# Fitting a helical minibinder to a KfrA protein

The surface this binder covers runs from the target's N-terminal helix, through a long loop, to a stretch of neighbouring helices, mixing hydrophobic and charged side chains. The target is a KfrA N-terminal DNA-binding domain-containing protein from Thiothrix, possibly just one domain of it. The binder has 91 residues and meets it with three helices.

Target sequence: MTAATKHLHKRVLNLEIGDDEDPIFPAPNAPELAELHQQFMDSLGNEGDLMRRRGEFIREWAEAHEKGDDLADIERRWSSVEAEISQNRASLEECGNRSATMLSESLTKQRRELTAAKAARMHGL

Starting binder: DDFLELFSDWFEDTIEEAEEIIEETKDEEAKEELLLLLKELKKVVKKMKKAKEKGGDEETLDYYVFQMHVIYFAMQQRIEEVKEEKKEEEQ

Modelled complex:
Amino acid sequence: MTAATKHLHKRVLNLEIGDDEDPIFPAPNAPELAELHQQFMDSLGNEGDLMRRRGEFIREWAEAHEKGDDLADIERRWSSVEAEISQNRASLEECGNRSATMLSESLTKQRRELTAAKAARMHGL
Amino acid sequence: DDFLELFSDWFEDTIEEAEEIIEETKDEEAKEELLLLLKELKKVVKKMKKAKEKGGDEETLDYYVFQMHVIYFAMQQRIEEVKEEKKEEEQ
């Protein structure tokens, strides 16, 4: 953690939020978002499993290397996990980007409503 | 410290870019959207910390993680839009 990083995070921490203010999540009530949420959760759980498997291969590799054993089979299985990781991260990005587009549309609508309400109060007759 | 541990390096970079744009941009819609997204991120992190302290179930925590990632991608999309607009103005 750097001093510059702490400074930037301090600005986020100083943003005002109401104690009783709820987030706008979940995002818009659309069936597609529910499917994206499920796909995202499945891919995220799979990411955790793949990271654990990667760690197991690293440990297995280190043990075999210390013993002077052949590493080829371990490295082949490890390479297969890396391919699975890459494919799974592409799924996470697709879900994330599509969900973010839906959230942005919802935020644009809500922001315009807030701006209109603020303008009405400033001109409030 | 716990708030900073919830962010990866890539969330950090994105927050940094968003804050720079908020200070520098004349696009009020972009500024307002990025501020709202940062506020929503802060709310989700706060709720996630409370859920962890209560021993919240994995399904609840997974939903907050989903929310954090969606906010991240929304910030990225808006940041890229601001960058594209700036390039077009220079031409």
């Amino acid at each position: 953690m750097t001093a510059a990083t702490k400074h930037l995070h301090k600005r986020v921490l100083n943003l005002e939020i109401g104690d009783d203010e709820d987030p706008i999540f979940p995002a818009p009530n659309a069936p597609e978002l529910a499917e994206l949420h499920q796909q995202f959760m499945d891919s995220l759980g799979n990411e955790g499993d793949l990271m654990r498997r990667r760690g197991e291969f690293i440990r297995e590799w280190a043990e075999a290397h210390e013993k002077g054993d052949d590493l080829a089979d371990i490295e082949r299985r490890w390479s297969s996990v890396e391919a699975e990781i890459s494919q799974n991260r592409a799924s996470l990005e697709e879900c994330g980007n599509r969900s973010a587009t839906m959230l942005s549309e919802s935020l644009t609508k809500q922001r315009r409503e807030l701006t209109a309400a603020k303008a009405a109060r400033m001109h409030g007759l | 410290d716990d708030f900073l541990e919830l962010f990866s390096d890539w969330f950090e970079d994105t927050i940094e870019e968003a804050e720079e744009i908020i200070e520098e941009t004349k696009d009020e819609e972009a500024k307002e959207e990025l501020l709202l997204l940062l506020k929503e991120l802060k709310k989700v992190v706060k709720k996630m910390k409370k859920a962890k302290e209560k021993g919240g179930d994995e399904e609840t925590l997974d939903y907050y993680v989903f929310q954090m990632h969606v906010i991240y991608f929304a910030m990225q999309q808006r940041i890229e839009e601001v960058k594209e607009e700036k390039k077009e103005e220079e031409q």

Every structure here is computed, and so is each verdict on whether binding improves, declines or holds steady; nothing is measured. Each step makes one or more replacements in the binder and is compared with the parent sequence, the best design up to that point.

## Positions on helices 1, 3 and 2

Step 1. What happens when Glu19 to Asp shortens an acid on helix 1?

Prediction: The design ranks about the same, and the parent sequence stays. Glu19 lies against target Leu8 and Arg11, whereas Asp only grazes Leu8. Binder Leu38 picks up target Val12, which may compensate.

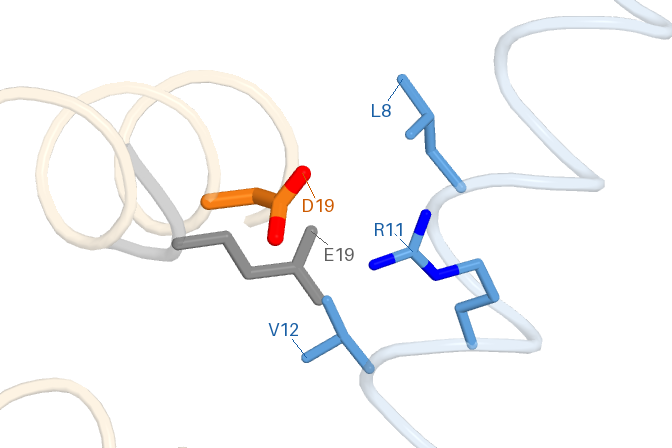
Glu19 to Asp near target Leu8, Arg11 and Val12, with the old side chain gray, the new one orange and target residues blue. Here and below, any dashes link polar atoms that lie close in one sampled model; the text goes by what most predictions agree on, which may be fewer bonds.

Step 2. How does His69 to Arg fare on helix 3?

Prediction: It ranks worse and is dropped. His69 rests against target Phe40, and with Arg the model cannot place the binder reliably. A long, charged chain may suit that aromatic neighbour less than a compact ring does.

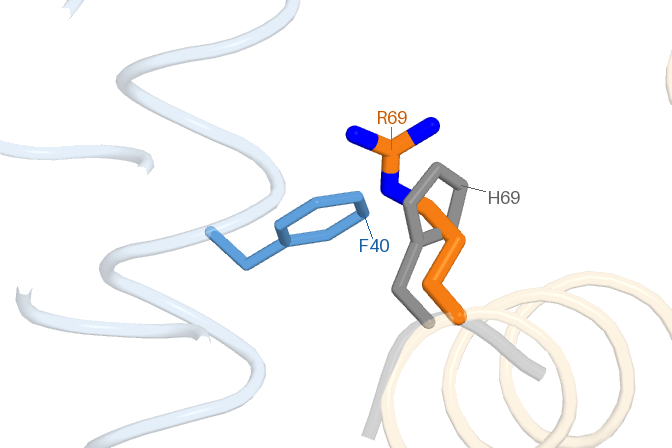
His69 to Arg beside target Phe40.

Step 3. What does Leu36 to Thr do on helix 2?

Prediction: The modelled interaction gets stronger, making this the parent sequence. The smaller, more polar Thr touches target Leu107 just as Leu does, while binder Lys43 loses a hydrogen bond to the backbone of target Asp22. These contacts do not explain the gain.

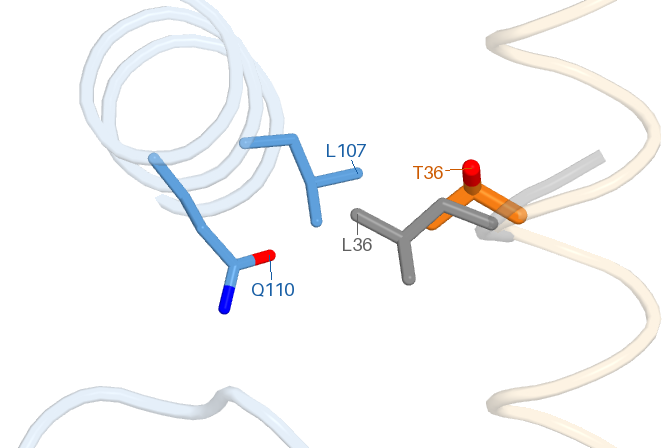
Leu36 to Thr with target Leu107 and Gln110.

## Helix 2, its neighbours and the target's long loop

Step 4. What follows from Glu19 to Tyr, Glu20 to Val, Val44 to Met and Lys47 to Tyr, across helices 1 and 2?

Prediction: Predicted binding is far weaker, and the set is discarded. No dependable binding arrangement emerges. In the parent sequence, Glu19 hydrogen-bonds to the target's first helix, Glu20 brushes target Leu8, Val44 meets target Pro23, and Lys47 forms a salt bridge with target Asp22. Lost polar contacts or added bulk could be responsible.

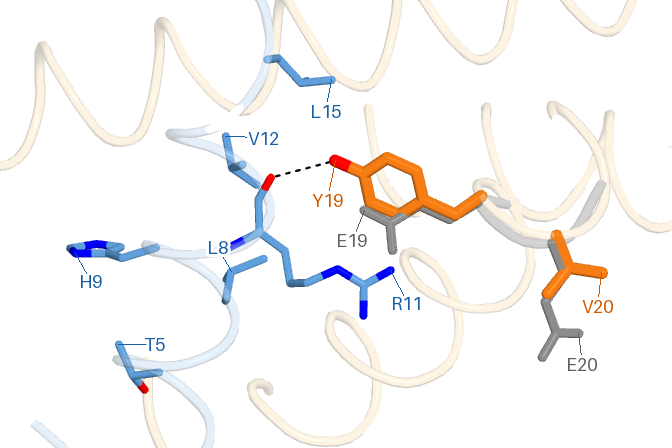
Glu19 to Tyr and Glu20 to Val near target Leu8, His9, Arg11 and Val12.

Step 5. And Glu19 to Ala, Glu32 to Asp, Val44 to Phe and Phe73 to Tyr, spanning all three helices?

Prediction: Predicted affinity falls, so the parent sequence stands. Asp32 gains a salt bridge with target Arg111, Phe44 reaches target Phe25, and Tyr73 adds target Phe40. However, Ala19 cannot make Glu's hydrogen bonds, and binder Lys47 and Lys50 lose polar links to target Asp20. Those losses may outweigh the additions.

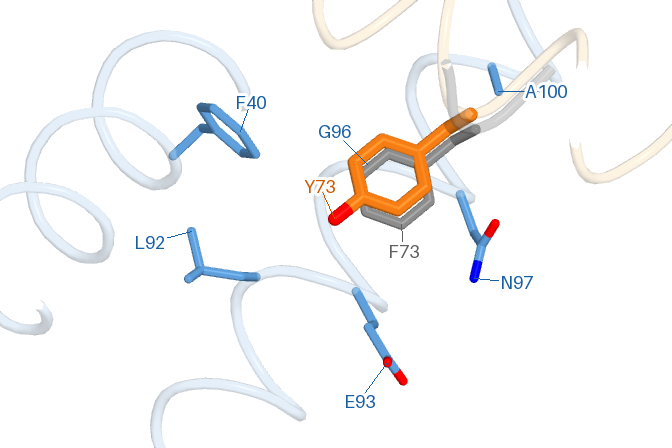
Phe73 to Tyr among target Phe40, Glu93 and Gly96.

Step 6. What comes of pairing Glu40 to Leu on helix 2 with Gln67 to Glu on helix 3?

Prediction: The binder is more likely to bind, by the model, and both replacements carry forward. Leu40 gives up Glu's hydrogen bond to the backbone of target Ile24, but keeps touching Pro23 and Ile24 and extends to target Phe25, Leu103 and Leu107. Position 67 stays against target Phe25. Filling a hydrophobic patch is a plausible cause, although the binder also shifts and neither replacement is tested alone.

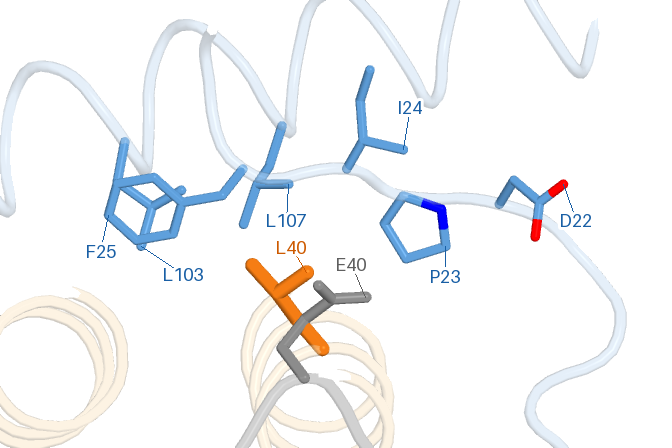
Glu40 to Leu among target Pro23, Ile24, Phe25, Leu103 and Leu107.

Step 7. How do Lys39 to Glu on helix 2 and Phe66 to Val on helix 3 work out?

Prediction: The design ranks far worse and is set aside. The model finds no trustworthy placement for it. Lys39 normally lies by target Ile17 and Gly18, where Glu could be repelled by the acidic loop. Val may also be too short to replace Phe66 against target Leu33, Leu36, His37 and Phe40.

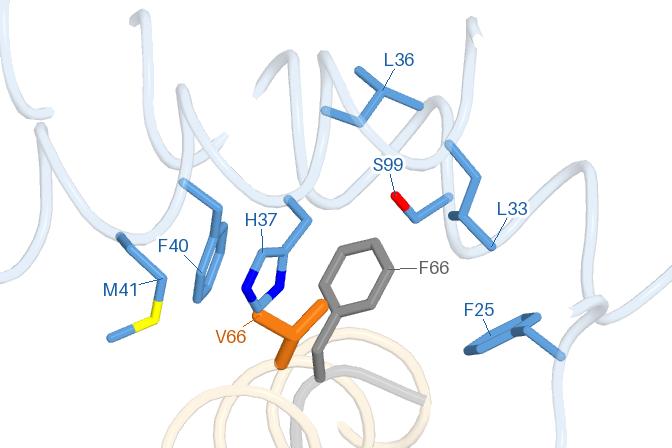
Phe66 to Val near target Leu33, Leu36, His37 and Phe40.

Step 8. What about Phe3 to Tyr, Glu32 to Trp, Leu38 to Phe and Phe66 to Leu, spread over the three helices?

Prediction: Predicted affinity rises, and this becomes the parent sequence. Position 3 moves from target Met41 and Leu44 to Glu47 and Leu92. Trp32 trades a salt bridge for broad contact with target Leu107 and Arg111, and Phe38 adds target Ile17 alongside Leu15. Leu66 keeps target His37 and Phe40 and gains Met41. Better nonpolar coverage may explain the result, but the credit belongs to the group.

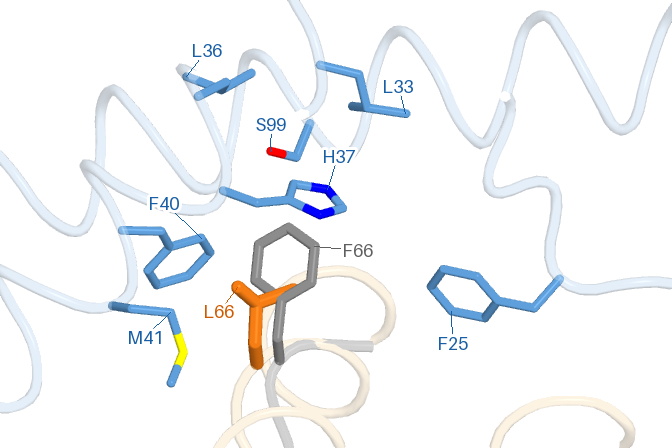
Phe66 to Leu beside target His37, Phe40 and Met41.

## Around the target's N-terminus

Step 9. Where do Tyr3 to Trp, Glu5 to Gln and Glu16 to Asn on helix 1, plus Lys52 to Leu on helix 2, lead?

Prediction: Modelled binding is essentially unchanged, and none is kept. Trp3 meets the same target residues as Tyr, while Gln5 retains target Ala4 but not Thr2. Asn16 hydrogen-bonds to target Arg11 and Leu52 settles against target Met1, but binder Glu12 loses contacts with target His7 and Leu8. Gains and losses appear to cancel.

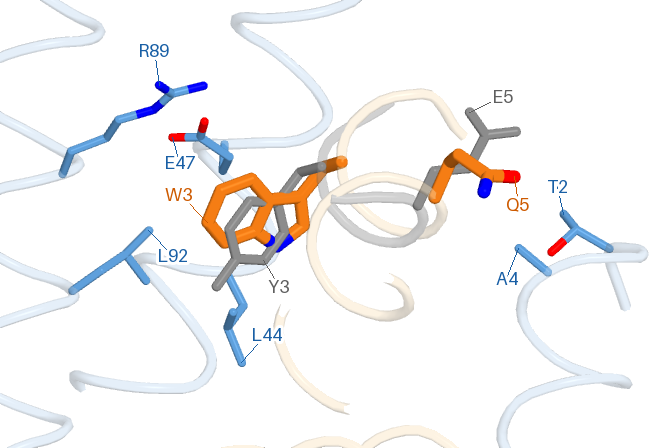
Tyr3 to Trp and Glu5 to Gln with target Thr2, Ala4, Glu47 and Leu92.

Step 10. What is the effect of Glu5 to Asn on helix 1 with Phe38 to Met, Lys49 to Met and Lys52 to Leu on helix 2?

Prediction: The ranking hardly moves, so the parent sequence remains. Asn5 hydrogen-bonds to target Thr2, while binder Ser8 loses its bond to target Thr5. Met49 reaches target His9, and Leu52 only skims target Met1. Met38 preserves contact with target Leu15 and Ile17, suggesting that an aromatic ring is optional there.

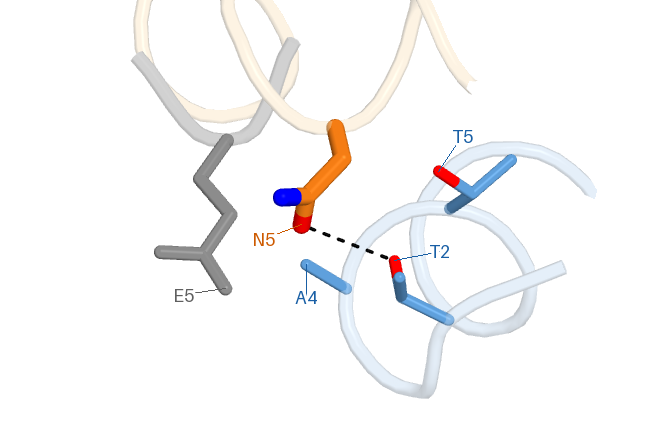
Glu5 to Asn near target Thr2, Ala4 and Thr5.

## Target Phe25 and the surrounding surface

Step 11. How does helix 3 respond to Ile71 to Thr and Phe73 to Arg?

Prediction: The modelled interaction gets weaker, and the pair is rejected. Thr71 loosens Ile's hold on target Phe25. Arg73 forms a salt bridge with target Glu93 but leaves target Phe40. The charge pair seems a poor trade for that hydrophobic contact.

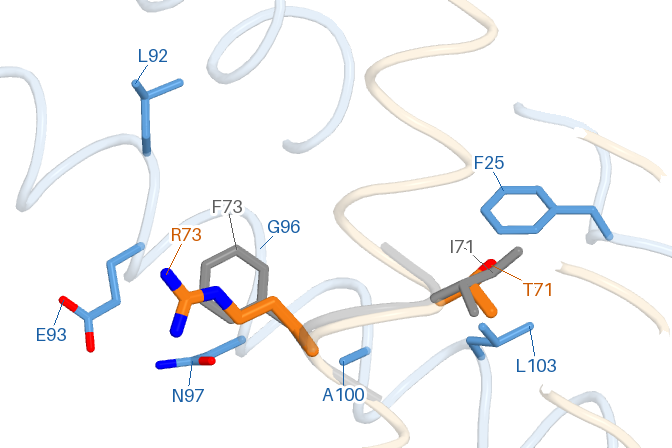
Phe73 to Arg and Ile71 to Thr with target Phe25, Glu93 and Gly96.

Step 12. What results from Leu6 to Tyr on helix 1 with Glu33 to Gln, Lys39 to His and Leu40 to Glu on helix 2?

Prediction: Predicted affinity falls sharply, and nothing carries forward. Tyr6 finds no lasting partner, and Gln33 moves its hydrogen bond from target Ser104 to Thr108. His39 lacks Lys's salt bridge and hydrogen bond with target Asp20. Glu40 loses target Leu107 and scarcely reaches Ile24 and Phe25. Loosening the loop at both 39 and 40 probably contributes.

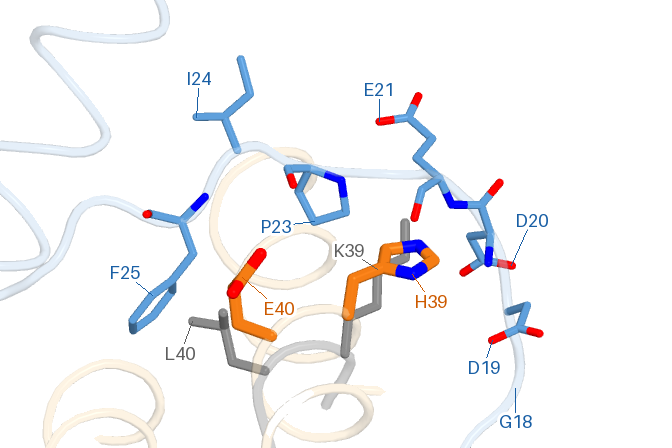
Lys39 to His and Leu40 to Glu beside target Asp20, Pro23, Ile24 and Phe25.

Step 13. What if Glu29 to Asp and Phe38 to Val shorten two side chains on helix 2?

Prediction: The design is less likely to bind, by the model, and is dropped. Asp29 turns a faint contact into a salt bridge with target Arg111, but Val38 loses target Ile17. Since Phe and Met both reach that residue, length may be what matters at 38.

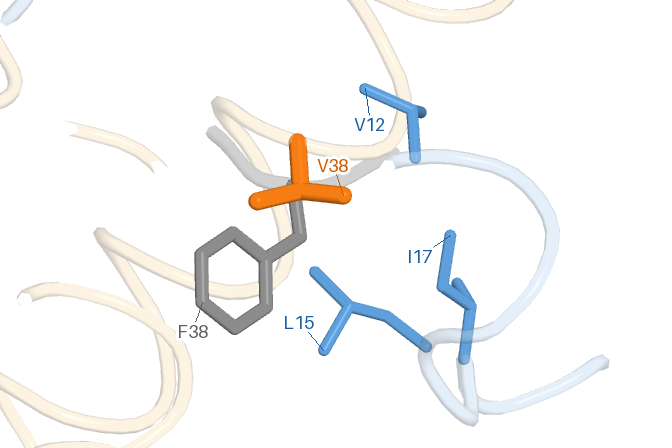
Phe38 to Val near target Val12, Leu15 and Ile17.

Step 14. How about Ile15 to Val on helix 1 and Glu33 to Asp on helix 2?

Prediction: Predicted binding is weaker, leaving the parent sequence in place. Val15 loses light contacts with target Val12 and Leu15. Asp33 exchanges the hydrogen bond to target Ser104 for a salt bridge with Arg111. Either change could matter, and binder Ser8 also loses its bond to target Thr5.

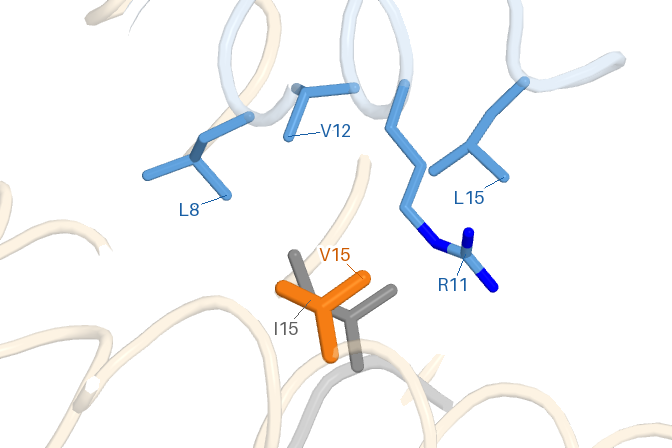
Ile15 to Val with target Leu8, Arg11, Val12 and Leu15.

Step 15. What do Glu12 to Leu, Lys39 to His, Leu40 to Tyr and Phe73 to Thr do across the three helices?

Prediction: The design ranks far worse and is not retained. Leu12 cannot keep Glu's hydrogen bonds to target His7 and Leu8, His39 loses target Asp20, and Thr73 leaves target Phe40 and Glu93. Tyr40 adds target Leu103 and a hydrogen bond to the backbone of Phe25, so it may not be the culprit.

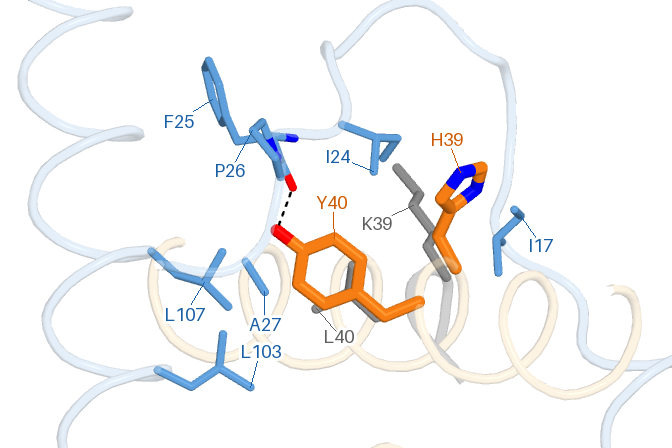
Leu40 to Tyr and Lys39 to His near target Ile17, Ile24, Phe25 and Leu107.

Step 16. What happens with Lys39 to Asn on helix 2 and Phe73 to Trp on helix 3?

Prediction: The modelled interaction gets much weaker, and the parent sequence holds. The binder's position becomes uncertain. Asn lacks the charge that pairs Lys39 with target Asp20, and Trp may fit poorly where Phe73 lies against target Phe40, Glu93 and Gly96. The two effects cannot be separated.

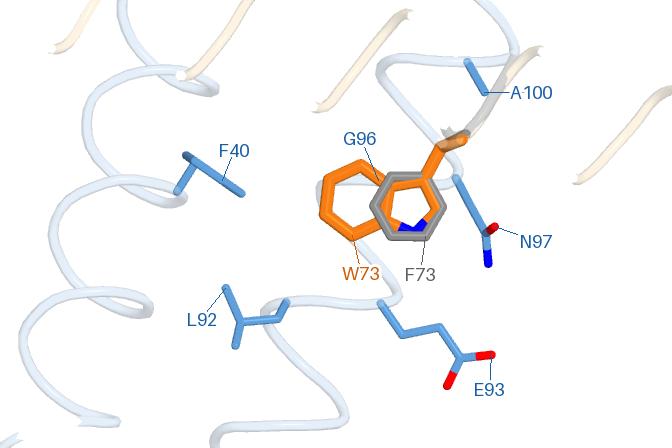
Phe73 to Trp among target Phe40, Glu93 and Gly96.

Step 17. How do Tyr63 to His and Glu67 to Leu fare on helix 3?

Prediction: Predicted affinity falls, and both are discarded. His63 loses Tyr's slight contact with target His37 and Met41, while Leu67 meets target Phe25 as Glu does. Farther away, binder Tyr3 leaves target Glu47 and Leu92. The local contacts offer little explanation.

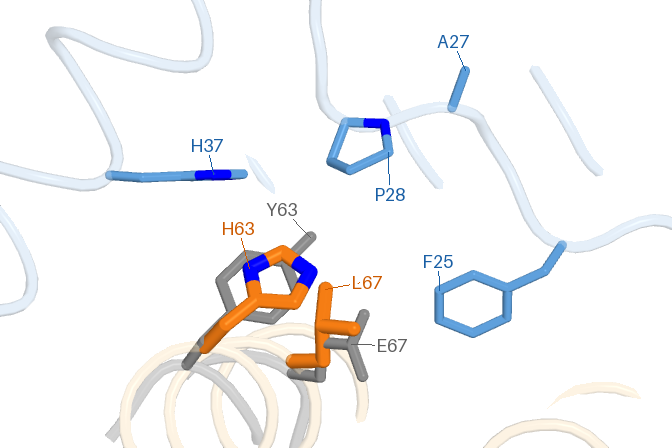
Tyr63 to His and Glu67 to Leu with target Phe25, Pro28 and His37.

## The whole interface

The best design comes from step 8. It carries Phe3 to Tyr, Glu32 to Trp, Leu36 to Thr, Leu38 to Phe, Glu40 to Leu, Phe66 to Leu and Gln67 to Glu. It ranks far better than the start, and its interface is predicted with confidence.

Final binder: DDYLELFSDWFEDTIEEAEEIIEETKDEEAKWELLTLFKLLKKVVKKMKKAKEKGGDEETLDYYVLEMHVIYFAMQQRIEEVKEEKKEEEQ

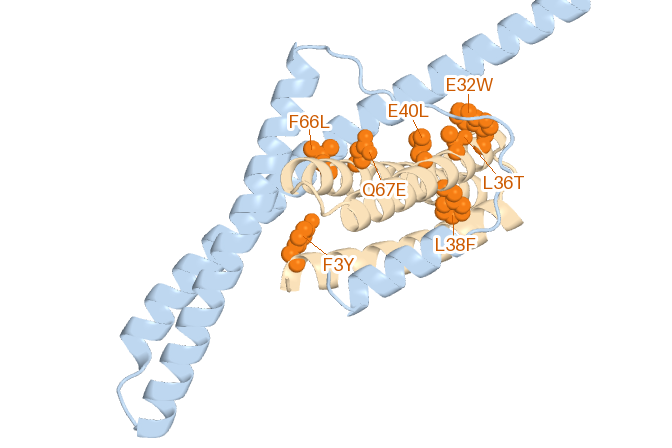
The final complex, with the target pale blue, the binder pale orange and side chains that differ from the start as orange spheres.

Most replacements come in groups, so preferences at single positions are inferences. The predictions favor hydrophobic coverage around target Ile24, Phe25, Leu103 and Leu107, supplied by binder Leu40, Val70 and Ile71, with Trp32 and Thr36 also against Leu107. They favor binder Leu66, His69 and Phe73 around target Phe40, and a long nonpolar side chain, Phe or Met, at binder position 38 for target Leu15 and Ile17.

Among polar contacts, the predictions favor binder Lys39 facing the acidic loop at target Asp20, Glu33 bonding to target Ser104, and Glu12 bonding to target His7. Binder positions 3, 5, 49 and 52 appear more tolerant.

The choices to avoid, by the model, are Arg at binder position 69, Val at 38 or 66, a return to Glu at 40, and replacing Lys39 or Phe73. A new salt bridge to target Glu93 or Arg111 is not enough to improve predicted binding when hydrophobic contacts or hydrogen bonds are lost along with it.